Interviewer: The target is the bacterial RNA-binding protein KhpA: MVTMEEELIAYIARALVDRPGEVTVTKSPGEGLEILQLRVASEDVGKVIGKHGRIARALRTLLSASAHASQTRYALEIID

The starting antibody Fv, with heavy (HC) and light (LC) chains each numbered sequentially, is: VH: DVQLQESGPGLVKPSQSLSLTCSVTGYSITDGGRWNWIRQFPGNKLEWMGYINFNGGIEYNPSLKNRVSITRDTSKNQFFLKLNSVTAEDTARYYCTRRRSAAEYWGQGTLVTVSA VL: DIVMTQSQKFMSTSVGDRVSITCKASQNVLFSLAWYQQKPGQSPKLLIYSAVFRNTGVPDRFTGSGSGTDFTLTINNMKSEDLADYFCQQRFDYVMTFGAGTKLELK

Modelled complex:
Amino acid sequence: MVTMEEELIAYIARALVDRPGEVTVTKSPGEGLEILQLRVASEDVGKVIGKHGRIARALRTLLSASAHASQTRYALEIID
Amino acid sequence: DVQLQESGPGLVKPSQSLSLTCSVTGYSITDGGRWNWIRQFPGNKLEWMGYINFNGGIEYNPSLKNRVSITRDTSKNQFFLKLNSVTAEDTARYYCTRRRSAAEYWGQGTLVTVSA
Amino acid sequence: DIVMTQSQKFMSTSVGDRVSITCKASQNVLFSLAWYQQKPGQSPKLLIYSAVFRNTGVPDRFTGSGSGTDFTLTINNMKSEDLADYFCQQRFDYVMTFGAGTKLELK
Repeated sequence: MVTMEEELIAYIARALVDRPGEVTVTKSPGEGLEILQLRVASEDVGKVIGKHGRIARALRTLLSASAHASQTRYALEIID
Repeated sequence: DVQLQESGPGLVKPSQSLSLTCSVTGYSITDGGRWNWIRQFPGNKLEWMGYINFNGGIEYNPSLKNRVSITRDTSKNQFFLKLNSVTAEDTARYYCTRRRSAAEYWGQGTLVTVSA
Repeated sequence: DIVMTQSQKFMSTSVGDRVSITCKASQNVLFSLAWYQQKPGQSPKLLIYSAVFRNTGVPDRFTGSGSGTDFTLTINNMKSEDLADYFCQQRFDYVMTFGAGTKLELK
């Protein structure tokens, strides 16, 4: 079952990359904190990390913003 | 298994350049990952110096004030550190590492002493 | 730079004890926190990533907790092979910074 947070990260990543069909987001189950693993085409990794990591940091901040109402919090891992 | 090994001169005079090589076996430096230089000072403080990633992209620690240069030779599966204008404060054990996602491999480190 | 503070430089412990090592970040790093173990003469070894997840091969007596600015590494049932230096590292900013370390010693 795909969560709102998985769909959000996948949607943003597909908008940033040259090969959107190779974008996948998977989730590692946990108790109260789960890891979303973002995979993109190897040549697109820099596009989801961004210069000085700015895109990756923005994605992590967006995920953190759901904490007020969320029963599950998410850490983001970009697979390179 | 991935293995990283640092090599280079152990003694460098002040104002000269420090040059180190990381030789990588068991994984191609162009197949993935970020290939870092990290140093550990006397007293154990660790400092990330920079990386070159598998696509050739580079990031440097701004605290090194453009003294640092990281390059690679993909045909030899090696990447390199150059640190210019060294002083005694650059005396440290220098490690090369690979970070891929959360996983990390570290070399054994090589001691570099900067002394007159 | 994000400053990582490990307020205890040394901690005395005994085999079998529960030990907690703390790390404080100068700003919110969310869950982007790693813990390393370093034994004399060896390279640092990654123990915990994303604040709470054990790296492959790390015994389950090592537990990471915390988020934001305050983080803890806990060792349950301390063993003699756990005598080492322990470092935290933030991975939130691209300039990744480390704490100064906490050395675990026998009483």

Designer: All structures and binding effects here are computed predictions, not experimental findings.

Interviewer: Before I order LC F31->Y + LC S50->F, does it hurt binding?

Designer: No, it is predicted to help, and becomes the parent sequence. LC Y31 keeps the packing on target L33 and R73 and adds a hydrogen bond to R73. LC F50 lies against target I35, A75 and E77, where serine hardly reached the surface, though LC Y49 loses target I35. Either change could supply the gain.

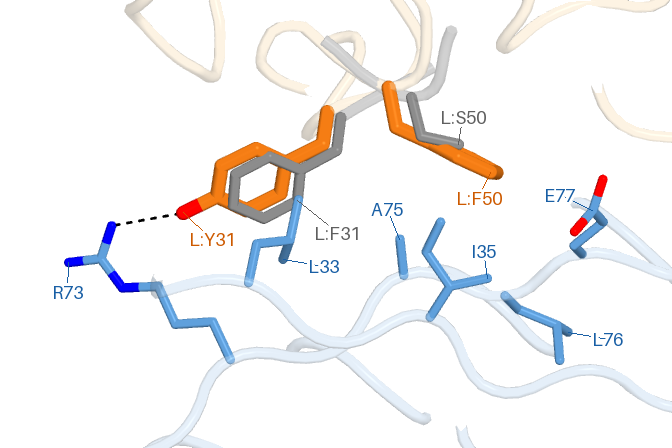
LC S50->F + LC F31->Y, with old side chains gray, new ones orange, and target residues including L33, I35, R73 and E77 blue. Throughout, dashed lines are the polar contacts of just the one model drawn; the text counts only contacts that most of the models share.

Interviewer: Is HC F54->R + HC S101->Q worse than the parent sequence?

Designer: Yes, it is predicted to be worse, so we drop it. HC R54 gains a hydrogen bond to the target D80 backbone but gives up the ring's packing on V45 and D80. HC Q101 rests against target E77 without serine's hydrogen bond.

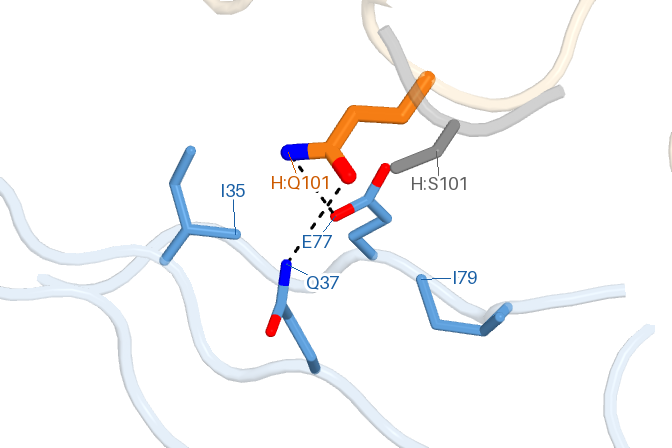
HC S101->Q beside target I35, Q37, E77 and I79.

Interviewer: Is HC S101->Y + LC L30->M a tighter or a looser binder?

Designer: Far looser in the prediction, and discarded. In the parent sequence, HC S101 hydrogen-bonds to target E77, and LC L30 sits against target R60 and S64. This candidate cannot be placed reliably, so contacts cannot explain the loss.

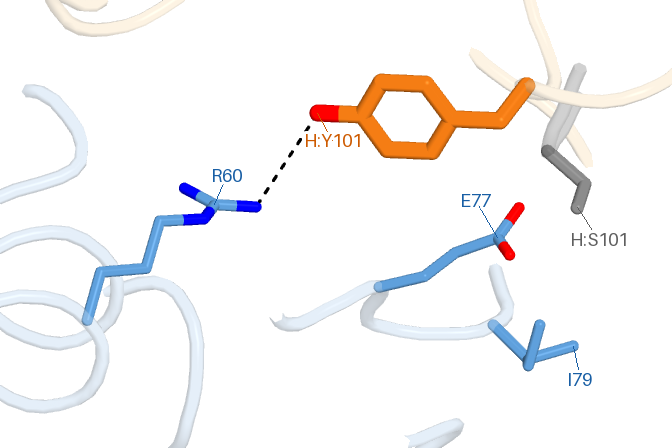
HC S101->Y with target R60, E77 and I79.

Interviewer: Would LC F53->V + LC F92->M hurt binding?

Designer: No, predicted binding improves, and both carry forward. LC V53 only grazes target E31 and I35, whereas phenylalanine covered G30, L33 and I35. LC M92 meets target R57 as its predecessor did. These contacts leave the gain unexplained.

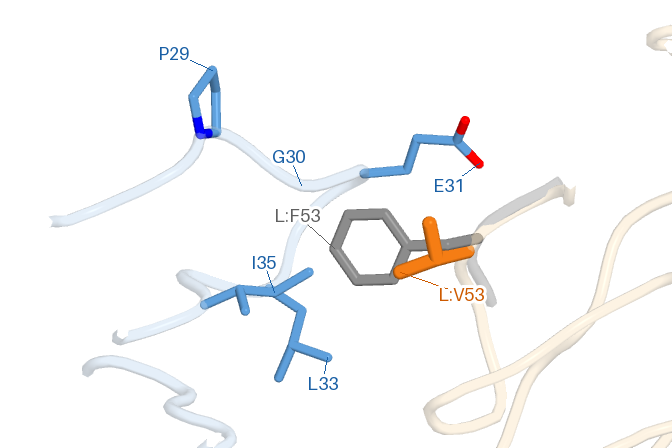
LC F53->V near target G30, E31, L33 and I35.

Interviewer: Does HC N55->D + LC R54->S bind worse than this parent sequence?

Designer: Yes, it is predicted to be far worse, and is dropped. HC D55 loses the hydrogen bond to the target S42 backbone, plausibly because aspartate lacks asparagine's donor group. LC S54 loses the salt bridge to target E31. Either loss could matter.

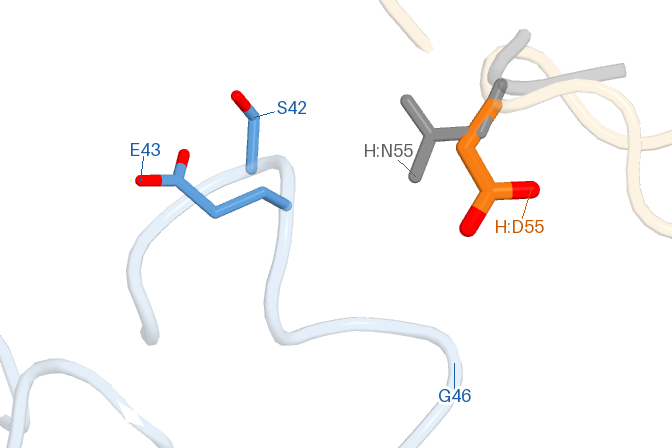
HC N55->D near target S42, E43 and G46.

Interviewer: Tighter or looser with LC S32->E + LC V52->L?

Designer: Tighter, as modelled, making this the parent sequence. Serine scarcely reached target R60, but the longer, negative LC E32 lies along it and forms a salt bridge. LC L52 extends its packing from target L33 to G32, and LC R54 gains a backbone hydrogen bond to target E31.

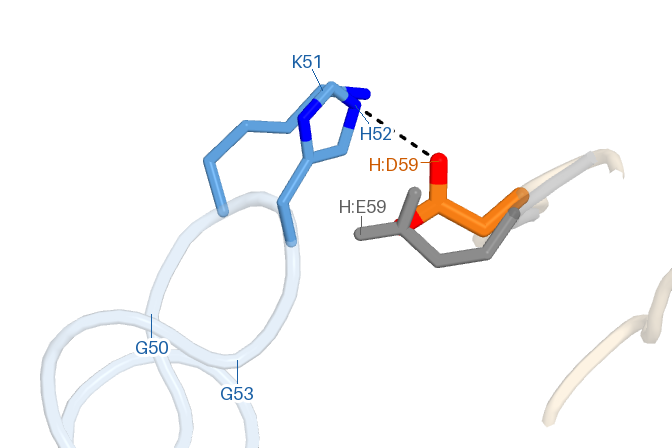
HC E59->D beside target K51, H52 and G53.

Interviewer: Stepping back to the candidate that precedes that one, made from the previous parent sequence, does HC R34->F + HC E59->D hurt binding?

Designer: Yes, predicted binding suffers. HC F34 trades the salt bridge with target D80 for packing on I49. The shorter HC D59 keeps its hydrogen bond to the target H52 side chain but misses the backbone, and HC A102 loses its backbone bond to target E77. Neither change is kept, so it is the subsequent LC S32->E + LC V52->L candidate that we build on.

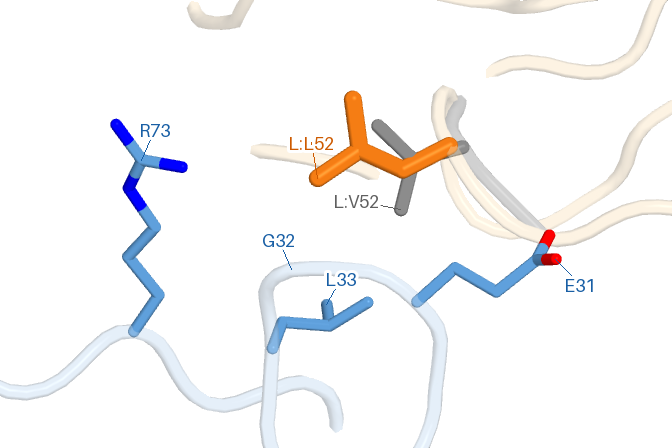
LC V52->L beside target E31, G32, L33 and R73.

Interviewer: Is LC Y31->F + LC L52->F worse than that parent sequence?

Designer: Yes, worse in the prediction, so it is set aside. Without the hydroxyl, LC F31 cannot hydrogen-bond to target R73, and it also leaves L33. LC F52 keeps target L33 but loses G32, while the LC R54 backbone bond to target E31 disappears.

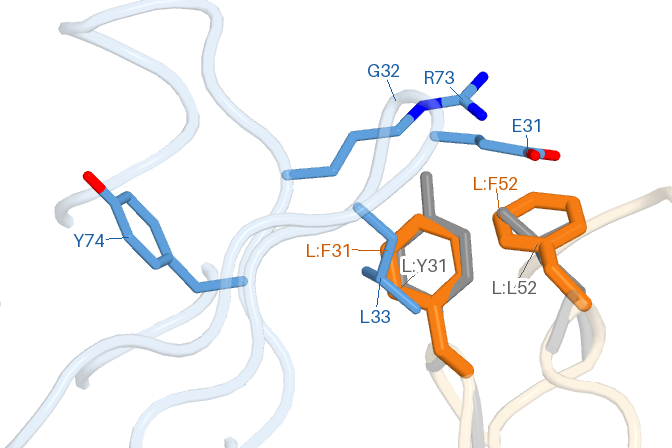
LC L52->F + LC Y31->F with target E31, G32, L33 and R73.

Interviewer: Is HC A103->I + LC Y31->F tighter or looser?

Designer: Neither; predicted affinity is about the same, and the parent sequence stays. HC 103 makes no lasting contact either way. LC F31 loses the hydrogen bond to target R73 but keeps its packing. That suggests the bond is dispensable, and that LC L52->F is the likelier cause of the previous loss.

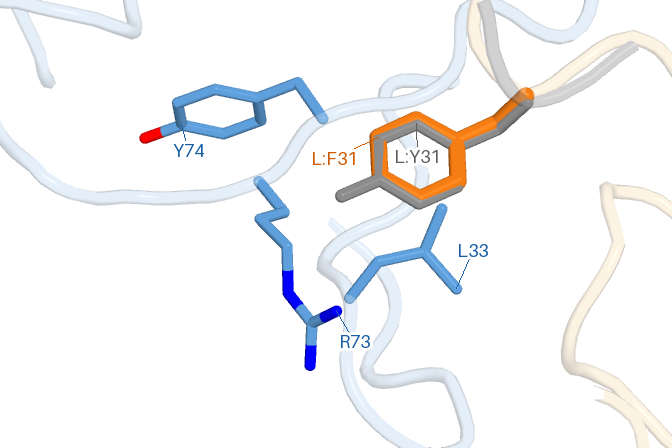
LC Y31->F beside target L33, R73 and Y74.

Interviewer: Before HC E59->Y + HC S101->Y goes on the order sheet, does it hurt binding?

Designer: Yes, modelled binding suffers, so leave it off. HC Y59 touches target I49 in place of glutamate's packing and hydrogen bonds at H52. HC Y101 adds target I79 to its E77 contact, but HC R100 leaves target D80, and LC Q27 loses its hydrogen bond to target R57. The new packing apparently does not repay those losses.

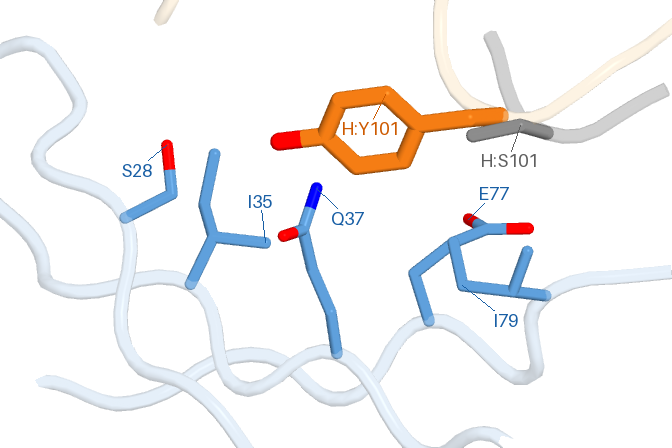
HC S101->Y near target I35, Q37, E77 and I79.

Interviewer: Is HC N55->H + LC L52->N worse at binding?

Designer: Yes, it is predicted to be worse, and is dropped. HC H55 loses the hydrogen bond to the target S42 backbone. LC N52 exchanges leucine's packing on target G32 and L33 for a hydrogen bond to the E31 backbone, and LC R54 again loses its backbone bond to target E31.

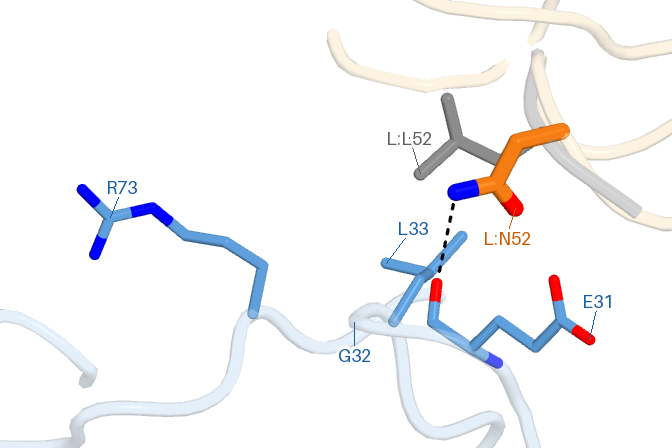
LC L52->N beside target E31, G32 and L33.

Interviewer: Does HC R99->T + LC L52->H bind more tightly or more loosely?

Designer: Neither, by prediction, so the parent sequence stands. HC 99 only brushes target D80 with either residue. LC H52 retains target L33 but not G32. HC R100's packing on target D80 and LC Y31's hydrogen bond to target R73 also go, suggesting neither is essential.

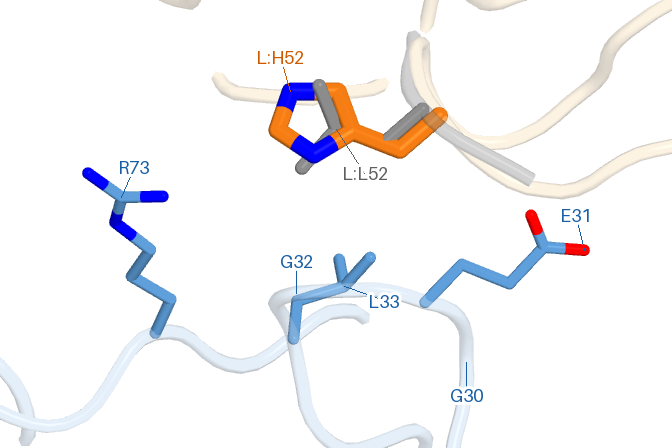
LC L52->H near target E31, G32, L33 and R73.

Interviewer: Would ordering HC G33->D + LC Y94->K cost me binding?

Designer: Yes, the predicted loss is large, and we discard it. In the parent sequence, HC G33 bonds backbone to backbone with target D80, and LC Y94 rests on target H52. An aspartate near that acidic target residue might be repelled, but with no dependable structure for this candidate, that is conjecture.

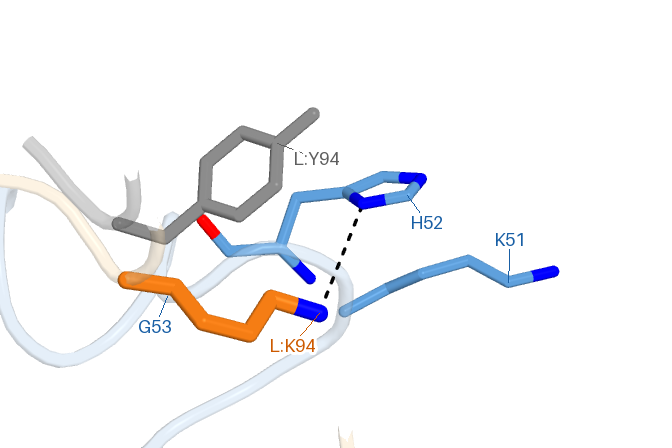
LC Y94->K with target K51, H52 and G53.

Interviewer: Is HC R34->S + HC F54->L worse than the parent sequence?

Designer: No, they are predicted to be comparable, and we keep the parent sequence. HC S34 gives up the salt bridge to target D80, while HC L54 keeps target V45 but loses S42 and D80. The bridge seems expendable, and hydrophobic contact with target V45 may suffice here.

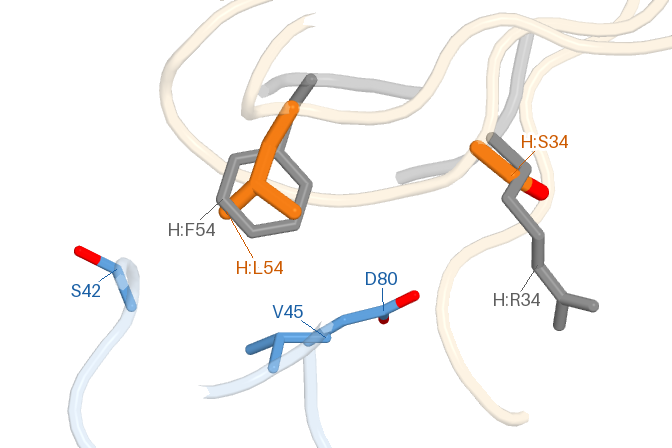
HC F54->L + HC R34->S beside target S42, V45 and D80.

Interviewer: Is HC F54->H + HC N55->D tighter or looser?

Designer: Neither; computed affinity roughly matches, so nothing carries forward. HC D55 loses its bond to target S42, but HC H54 hydrogen-bonds to that serine's backbone and side chain while staying against target V45. Histidine may compensate, or the earlier large loss with HC D55 may owe more to LC R54->S.

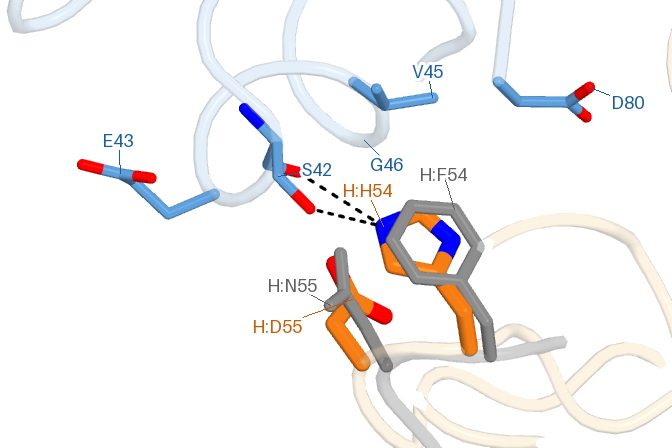
HC F54->H + HC N55->D near target S42, V45, G46 and D80.

Interviewer: Does LC E32->D + LC Y94->Q hurt binding?

Designer: Yes, predicted binding suffers, and we drop it. LC D32 keeps the salt bridge to target R60 but, being one carbon shorter, may lack the reach for glutamate's packing, which disappears. LC Q94 contacts target G53 as well as H52, and LC V53 gains target G30. Losing tyrosine's aromatic face could also contribute.

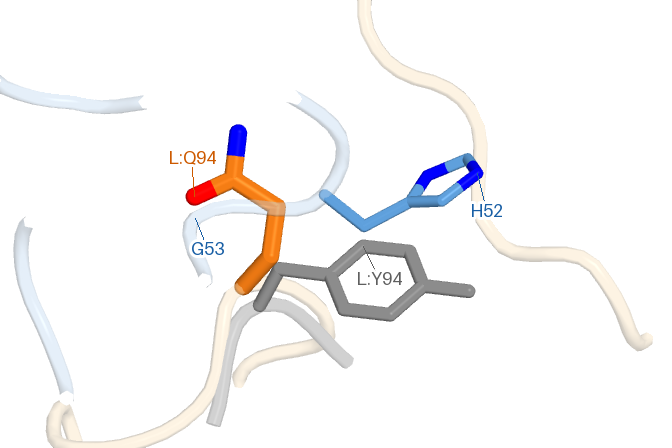
LC Y94->Q beside target H52 and G53.

Interviewer: Is LC V53->I + LC R54->T worse at binding?

Designer: No, it is modelled as comparable, and the parent sequence stays. LC I53 settles against target G30, E31, L33 and I35, which valine only skims. LC T54 replaces the salt bridge to target E31 with a hydrogen bond and keeps the backbone bond, so a positive charge seems optional. Nearby, LC F50 gains target L33 and LC L52 loses target G32.

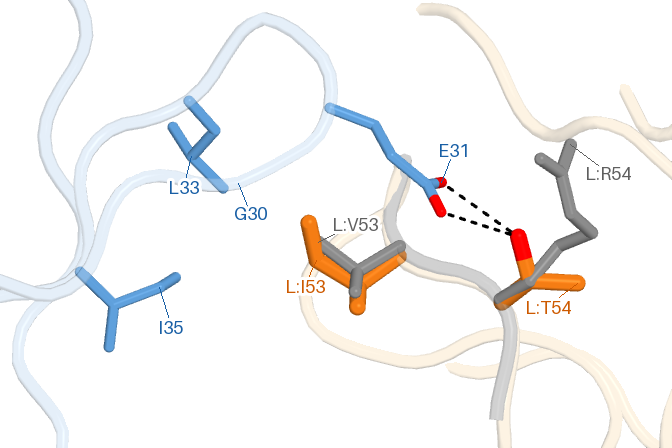
LC V53->I + LC R54->T with target G30, E31, L33 and I35.

Interviewer: Relative to the parent sequence, is HC R99->M + HC R100->K tighter or looser?

Designer: Neither; expected affinity is similar, and the changes are not kept. HC M99 loses a marginal contact with target D80, HC K100 only grazes D80 where arginine packed, and HC S101 comes away from target E77. These contacts appear to contribute little.

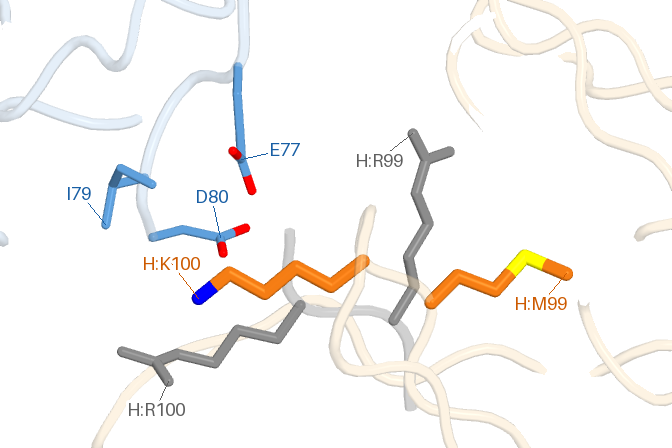
HC R100->K + HC R99->M near target E77, I79 and D80.

Interviewer: Which candidate is best overall?

Designer: The one carrying LC F31->Y + LC S32->E + LC S50->F + LC V52->L + LC F53->V + LC F92->M, which is predicted to bind far better than the start: VH: DVQLQESGPGLVKPSQSLSLTCSVTGYSITDGGRWNWIRQFPGNKLEWMGYINFNGGIEYNPSLKNRVSITRDTSKNQFFLKLNSVTAEDTARYYCTRRRSAAEYWGQGTLVTVSA VL: DIVMTQSQKFMSTSVGDRVSITCKASQNVLYELAWYQQKPGQSPKLLIYFALVRNTGVPDRFTGSGSGTDFTLTINNMKSEDLADYFCQQRMDYVMTFGAGTKLELK

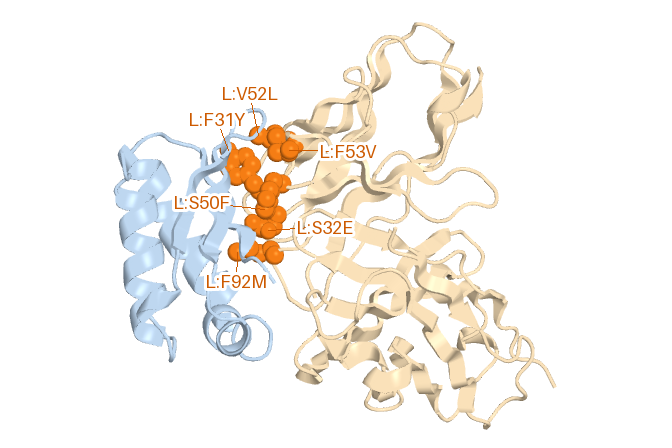
The whole final complex, with the target pale blue, the binder pale orange and side chains that differ from the start as orange spheres.

Interviewer: What does this target want from a binder?

Designer: The changes come in pairs, so individual preferences are inferences. The predictions favor an aromatic LC 50 against target I35, A75 and E77, tyrosine or phenylalanine at LC 31 against target L33 and R73, and glutamate at LC 32 to both pair with and lie along target R60. They favor leucine at LC 52, tolerating histidine, with arginine or threonine at LC 54 holding target E31. Around target H52, they favor the reach of HC E59 and the ring of LC Y94. HC 54 and 55 do best when together they cover target V45 and hydrogen-bond to S42.

The arginines at HC 34, 99 and 100 look replaceable. The predictions favor keeping HC G33 and HC S101 small, and avoiding phenylalanine or asparagine at LC 52, serine at LC 54, and the shortening of HC E59 or LC E32 to aspartate.